# Shaping a nanobody against an HPt domain-containing protein

The starting design is a nanobody of 123 residues that sits against a largely helical face of an HPt domain-containing protein from Harpellales. All structures and outcomes here come from a model's predictions, and none from experiment.

Target sequence: MQDSEILDHNIFNQLVEMDDDEHVFLSQLILNYFKHAETTFDKIRYCINTGDLDQLSRLGHSLKGSSASIGLTRMKQACERLQVLGKYKEQVDSNMPDEYLIEAAKIELKATEIEYKRVEEMFIYFFENQ

Starting nanobody: QVQLVESGGGLVQAGGSLRLSCTASGRTSILYAIAWFRQAPGKERDRVSAITLLSGRTWYHDSVKGRFTISRDNAKNTVYLQMNSLKPEDTAVYYCAAIDGLYINRESLYVYWGQGTQVTVSS

Here is the predicted structure of the unmutated complex.
């Protein structure tokens, strides 16, 4: 079994190489990711509280795509698990009670936020040491 | 796009306190951090303190640690610098500045600057 790394350095290094002499592109890209992630976590909490599994899946898919685009392998996988929970009745077992899926989503959201804090610290360290 | 206005400067005796305010207006949603800089006559400008607007992470220059406290009120788009136990060497023009990126330790990347407010600490 192969463990995923927190950051795909091949993807990220390509983004670093695209950065301009004024240091705007990479910094704004990552800042926008932080804002997207934080907003998405708030929206997912709302979906969990209201039982909106369809919106949970859409939010997981959105943050998965953003995470993949900057090389965040573990965040991508965590967001995919949230996406799958939101589509669970459609794709896996239509008889699964919503309350079980909502409880699983609470647990997965907490794990996803822990991974996000790890990512946030990594990027903050990177930019503060440049 | 973003305007910063400082207030709260003035004359104070050594050992006294002042609170500076920095209020942001305009497209404030693009900002990541606000910092206080100061420049005394004949000296280079130094960063005194900074705070990130998303998470509230703070930084202090060693010369002010334990005496100055930076804080934020995002609802008011305002950052405060509480300056206690003031010394004559704290005398400077204090500027608030903001950055719309993550390189918060690079003064040259702070794009938005206030006009400055004078702080004078007398013996």
């Amino acid at each position: 079994m192969q463990d995923s790394e927190i950051l795909d350095h091949n993807i990220f290094n390509q983004l670093v190489e695209m950065d301009d002499d004024e240091h705007v592109f990479l910094s704004q890209l990552i800042l926008n990711y932080f804002k997207h992630a934080e907003t998405t976590f708030d929206k997912i909490r709302y979906c969990i509280n209201t039982g909106d599994l369809d919106q949970l899946s859409r939010l997981g898919h959105s943050l998965k795509g953003s995470s993949a685009s900057i090389g965040l392998t573990r965040m991508k996988q965590a967001c995919e698990r949230l996406q799958v929970l939101g589509k669970y009745k459609e794709q896996v077992d239509s008889n699964m009670p919503d309350e079980y899926l909502i409880e699983a989503a609470k647990i997965e959201l907490k794990a996803t936020e822990i991974e996000y804090k790890r990512v946030e610290e990594m990027f903050i360290y990177f930019f503060e040491n440049q | 796009q973003v305007q910063l206005v400082e207030s709260g400067g003035g004359l104070v005796q050594a050992g006294g306190s002042l609170r500076l305010s920095c209020t942001a207006s305009g497209r404030t949603s693009i900002l990541y951090a606000i910092a206080w800089f100061r420049q005394a006559p004949g000296k280079e400008r130094d960063r005194v303190s900074a705070i990130t607007l998303l998470s509230g992470r703070t930084w202090y220059h060693d010369s002010v640690k334990g005496r100055f406290t930076i804080s934020r009120d995002n609802a008011k788009n305002t950052v405060y610098l509480q300056m206690n136990s003031l010394k004559p060497e704290d005398t400077a023009v204090y500027y608030c500045a903001a950055i719309d990126g993550l390189y918060i330790n690079r003064e040259s990347l702070y794009v938005y600057w206030g006009q400055g407010t004078q702080v004078t600490v007398s013996s």

Residues are numbered sequentially along each chain, without an antibody numbering scheme. The binder's CDR3 loop makes most of the contacts. Its L102 lies on the target's I30, L31, F34 and F127, while Y103 through R106 reach target residues including H23, E128 and Q130. CDR1 touches the target's L31 and K35. CDR2 also meets K35, and its R57 forms a salt bridge with the target's E128.

## CDR3 and its neighbouring loops

### Trial 1: What does L102E do in CDR3?

Result: The edit is predicted to be harmful. The leucine rests on the target's I30, L31, F34 and F127, with a backbone hydrogen bond to S27. Glutamate keeps no lasting contact, and the nanobody shifts to a different pose. Burying a charge on such a nonpolar patch is probably too costly.

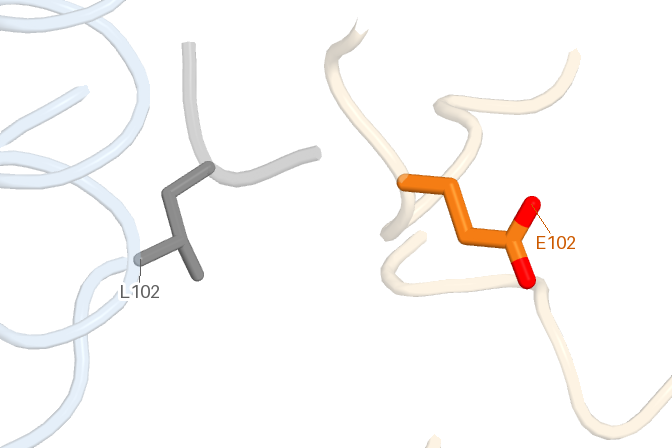
L102E, with the old binder laid onto the new pose and no target residue near enough to draw; close-ups show old side chains in gray, new ones in orange and target residues in blue. Each close-up shows one of several predicted models, with close polar atoms joined by dashes; the text counts only contacts that most of the models share.

### Trial 2: How do L54Q in CDR2 and L102I in CDR3 fare together?

Result: This design is far less likely to bind, by the model. The original leucines lie against the target's K35 and the nonpolar patch, respectively, but the variant has no reliable pose. Glutamine adds polarity and isoleucine moves a branch next to the backbone. Either could be responsible.

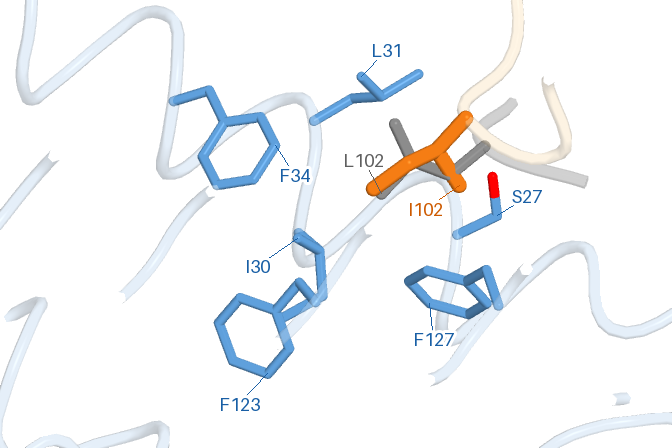
L102I, shown with the target's S27, I30, L31, F34, F123 and F127.

### Trial 3: What happens with I104P in CDR3?

Result: The predicted effect is strongly negative. Isoleucine leans on the target's E128, whereas with proline the model cannot place the nanobody with confidence. Proline restricts the backbone and removes an amide hydrogen, which may distort this stretch of the loop.

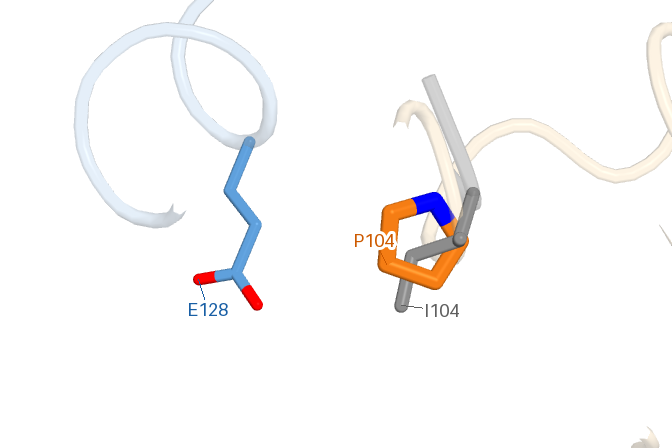
I104P beside the target's E128.

### Trial 4: How does Y32F in CDR1 compare?

Result: It is predicted to be deleterious. Tyrosine touches the target's L31, and phenylalanine keeps that contact while also reaching F34 and I124. The contacts do not explain the setback, and wider nonpolar packing alone is evidently no guarantee of a gain.

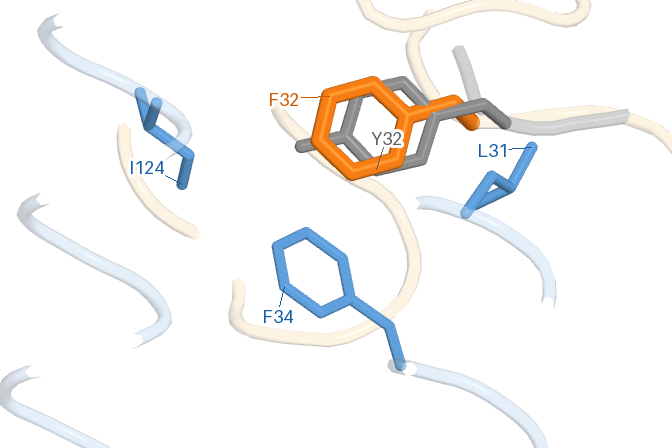
Y32F with the target's L31, F34 and I124.

### Trial 5: What follows from Y103A in CDR3?

Result: The edit is predicted to destabilize the complex. Tyrosine spans the target's H23, S27, F127 and Q130, while alanine reaches only F127 and E128. The binder's Y32 and L54 find new contacts, but its R57 loses the target's I124 and E128, and its L102 loses the hydrogen bond to S27. A larger side chain at 103 may help hold the loop in position.

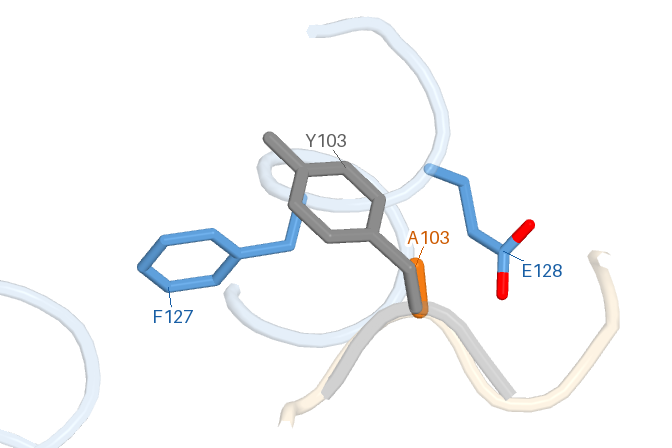
Y103A near the target's F127 and E128, with the old binder laid onto the new pose.

## CDR1, CDR2 and the surrounding contacts

### Trial 6: What is the effect of L31M in the binder's CDR1?

Result: By the model, the nanobody is less likely to bind. The leucine only grazes the target's K35, and methionine has no persistent contact, although the binder's L102 gains packing against S27. These small shifts offer little explanation. The starting design remains the best design so far.

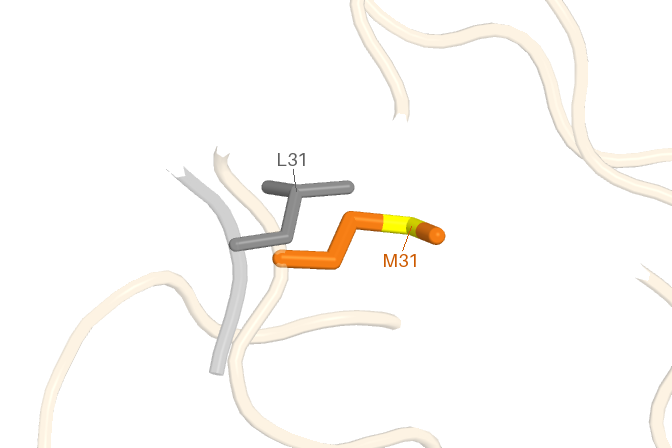
The binder's L31M, with no target residue close enough to draw.

### Trial 7: What comes of pairing L54M in CDR2 with Y103L in CDR3?

Result: The pair is predicted to be beneficial, and both edits carry forward. Methionine extends the contact at 54 from the target's K35 to F34 and E38 as well. Leucine at 103 keeps the target's S27, F127 and Q130 and trades H23 for V24.

Elsewhere, the binder's L31 gains a backbone hydrogen bond to K35, D100 a hydrogen bond to Q28, and R106 a salt bridge to E22. Its R57 leaves I124, and its L102 loses the hydrogen bond to S27. Flexible methionine and nonpolar leucine both plausibly suit their surroundings, but neither can be credited alone.

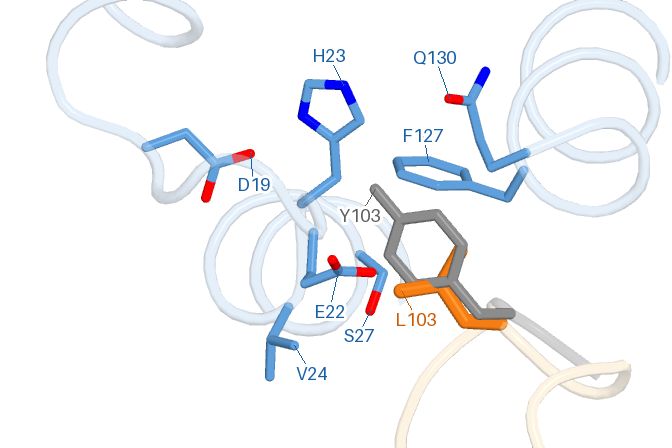
Y103L among target residues including H23, V24, S27, F127 and Q130.

### Trial 8: What does I30Y do in the binder's CDR1?

Result: It is predicted to be very harmful relative to the best design so far. Both isoleucine and tyrosine merely brush the target's L31 and K35, so the contacts leave this unexplained. The isoleucine may help shape its own loop.

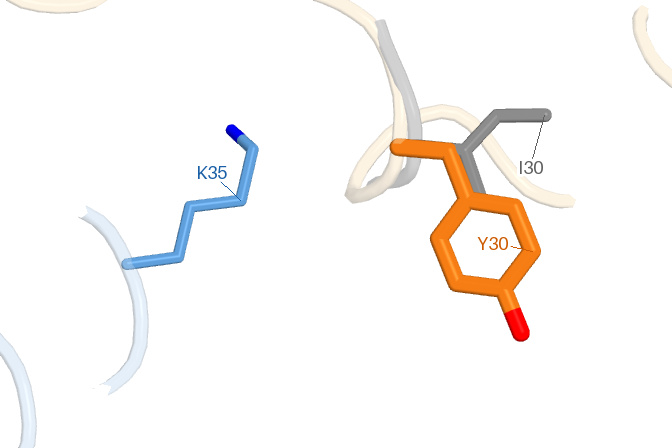
The binder's I30Y near the target's K35.

### Trial 9: How does the binder's L31I fare in CDR1?

Result: The predicted effect is negative. With leucine, this position makes a backbone hydrogen bond to the target's K35, and with isoleucine only a faint contact remains. Since methionine also does worse here, leucine's particular shape may help position CDR1.

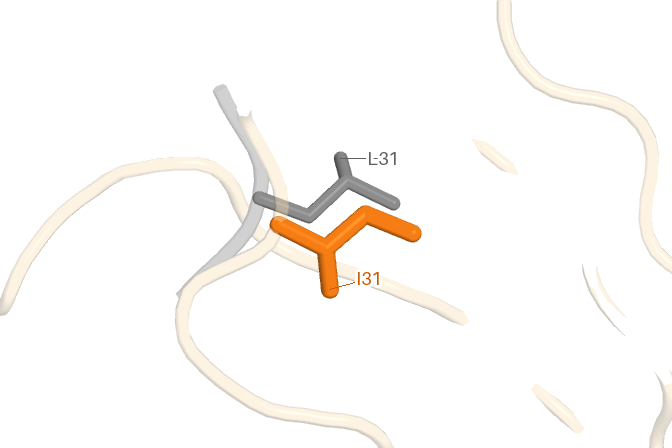
The binder's L31I, with no target residue within drawing range.

### Trial 10: What happens with Y32W in CDR1?

Result: The model makes this variant much less likely to bind. Tyrosine sits against the target's L31, but tryptophan yields no dependable pose. Taken with Y32F, this suggests that the position favors both tyrosine's size and its hydroxyl.

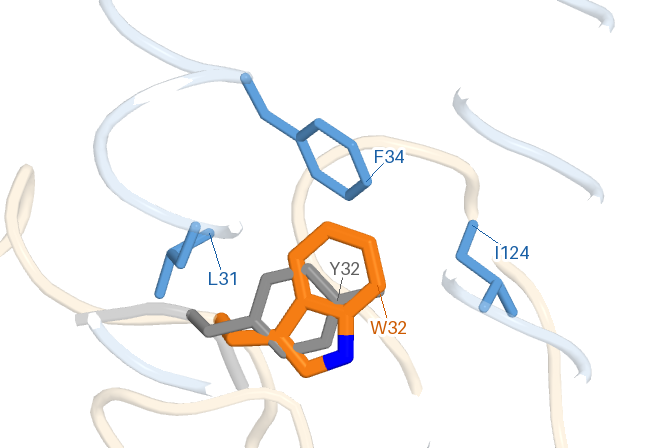
Y32W with the target's L31, F34 and I124.

### Trial 11: What does S55K do in CDR2?

Result: The edit is predicted to stabilize the complex and joins the best design so far. Serine has no consistent contact, while lysine forms salt bridges with the target's E38 and E120. Its length and positive charge probably let it use an acidic site that serine cannot reach.

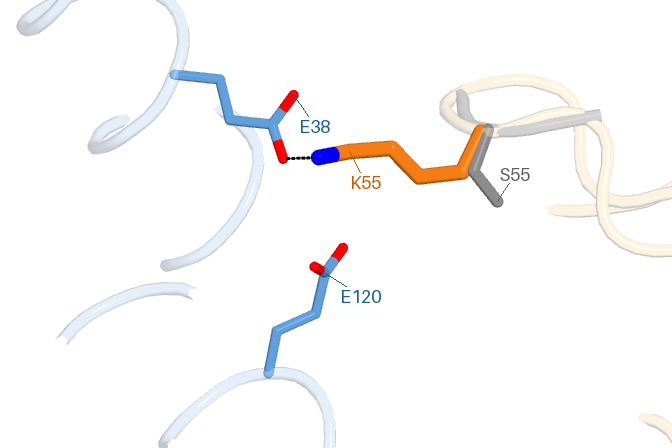
S55K with the target's E38 and E120.

## CDR3 along the helix from V24 to F34

### Trial 12: What is the effect of G101F in CDR3?

Result: It is predicted to be strongly deleterious. Glycine skims the target's S27, Q28 and L31, whereas phenylalanine presses against V24 and Q28. Meanwhile the binder's L31 and D100 lose their hydrogen bonds to K35 and Q28, and its L102 stops packing against S27. The bulky ring seems to push its neighbours out of place.

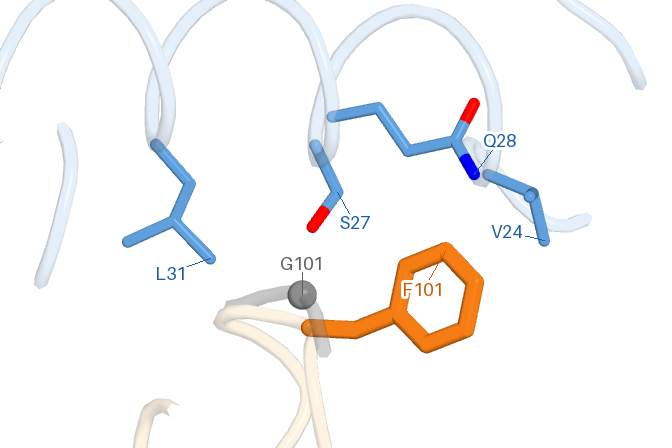
G101F facing the target's V24, S27, Q28 and L31.

### Trial 13: How does G101N compare at the same position?

Result: The predicted effect is positive, and the edit is kept. Asparagine makes the same light contacts as glycine and also brushes the target's V24, too little to account clearly for the gain. It may steady the loop while being small enough to avoid crowding.

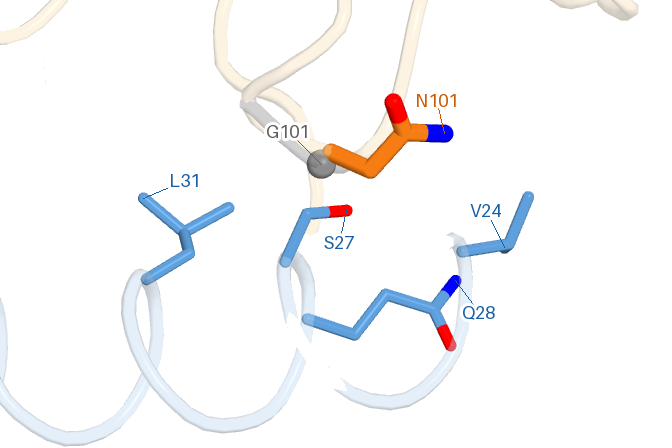
G101N facing the target's V24, S27, Q28 and L31.

### Trial 14: What do N101G and L102V do together in CDR3?

Result: They are predicted to destabilize the complex greatly. Glycine gives up the light touch on the target's V24. Valine meets the same residues as leucine and adds backbone hydrogen bonding to S27. The binder's R57 and L103 gain contacts, but its K55 loses the salt bridge to E120, and its L103 and L109 leave V24. Undoing a favorable edit probably contributes, and the shorter valine may seat the loop differently, though it is not tested alone.

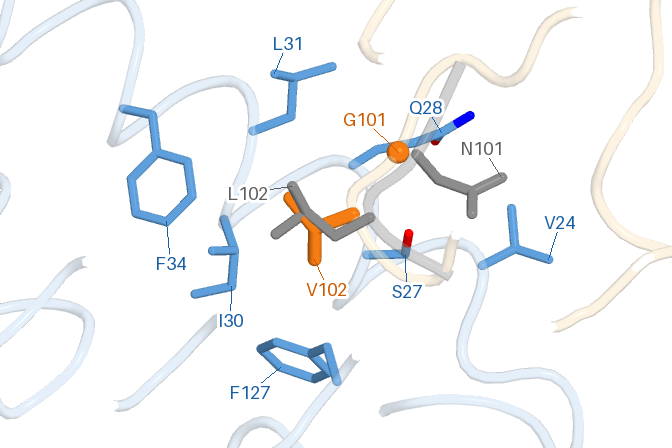
N101G and L102V with the target's V24, S27, Q28, I30, L31, F34 and F127.

### Trial 15: What follows from L102F in CDR3?

Result: The edit is predicted to be highly harmful. Phenylalanine touches the same target residues as leucine: S27, I30, L31, F34 and F127. The binder's R106 gains contacts with E22, but its M54 leaves K35 and its D100 loses the hydrogen bond to Q28. The patch appears to select for shape as well as nonpolar character.

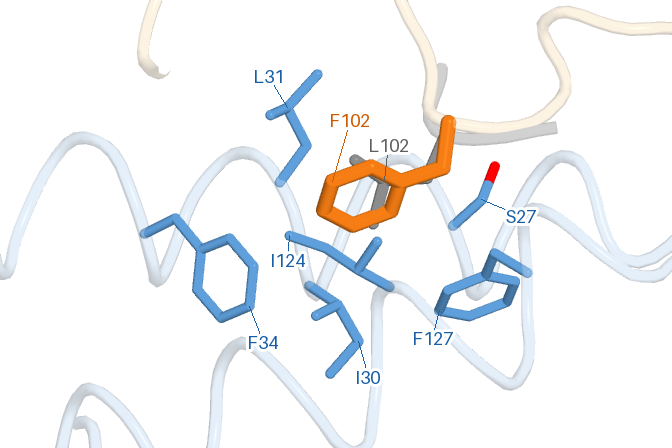
L102F against the target's S27, I30, L31, F34, I124 and F127.

### Trial 16: How do K55G in CDR2 and L103G in CDR3 fare together?

Result: The predicted effect is heavily negative. Glycine at 55 forfeits the salt bridges to the target's E38 and E120. At 103, packing against V24, S27, F127 and Q130 shrinks to a slight touch on F127. The binder's N101 and L109 pick up the target's E22, while its D100 loses Q28 and its L109 loses V24. Both removed side chains probably matter, but their shares cannot be separated.

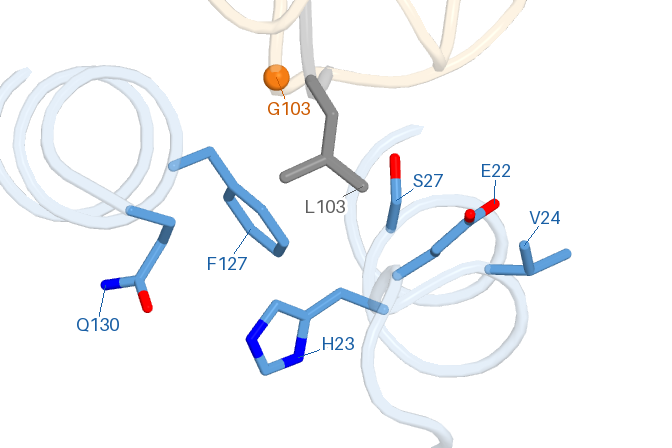
L103G with the target's E22, H23, V24, S27, F127 and Q130.

## What this target wants from a binder

The best design overall comes from trial 13 and carries L54M, S55K, G101N and Y103L. By the model, it is far more likely to bind than the starting design, and its interface is predicted with confidence.

Final nanobody: QVQLVESGGGLVQAGGSLRLSCTASGRTSILYAIAWFRQAPGKERDRVSAITLMKGRTWYHDSVKGRFTISRDNAKNTVYLQMNSLKPEDTAVYYCAAIDNLLINRESLYVYWGQGTQVTVSS

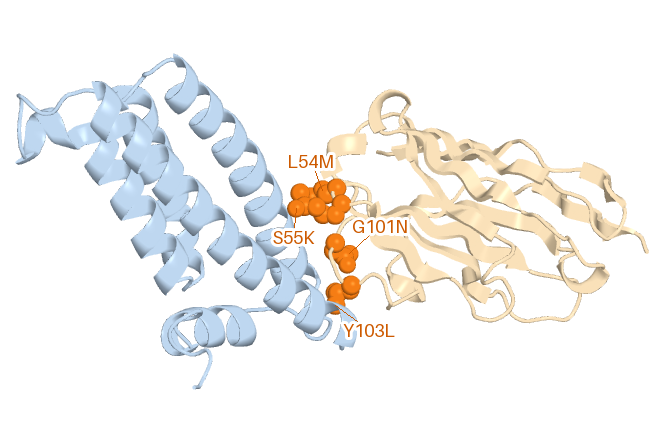
The final complex, with the target in pale blue, the binder in pale orange and side chains that differ from the start as orange spheres.

The predictions favor leucine at binder position 102, on the target's I30, L31, F34 and F127. Next to it they favor a sizeable hydrophobic side chain at 103 and a modest polar one, asparagine, at 101. In CDR2, lysine at 55 suits the target's E38 and E120. Methionine at 54 covers F34, K35 and E38, though its predicted benefit is seen only together with Y103L.

Polar contacts complete the interface: the binder's S29 with the target's K35, D100 with Q28, and both R57 and N105 with E128.

The predictions argue against a negative charge at binder position 102, a bulky ring at 101 or 102, a very small residue at 103 and proline at 104. They also favor keeping the binder's I30, L31 and Y32, where every replacement tried does worse.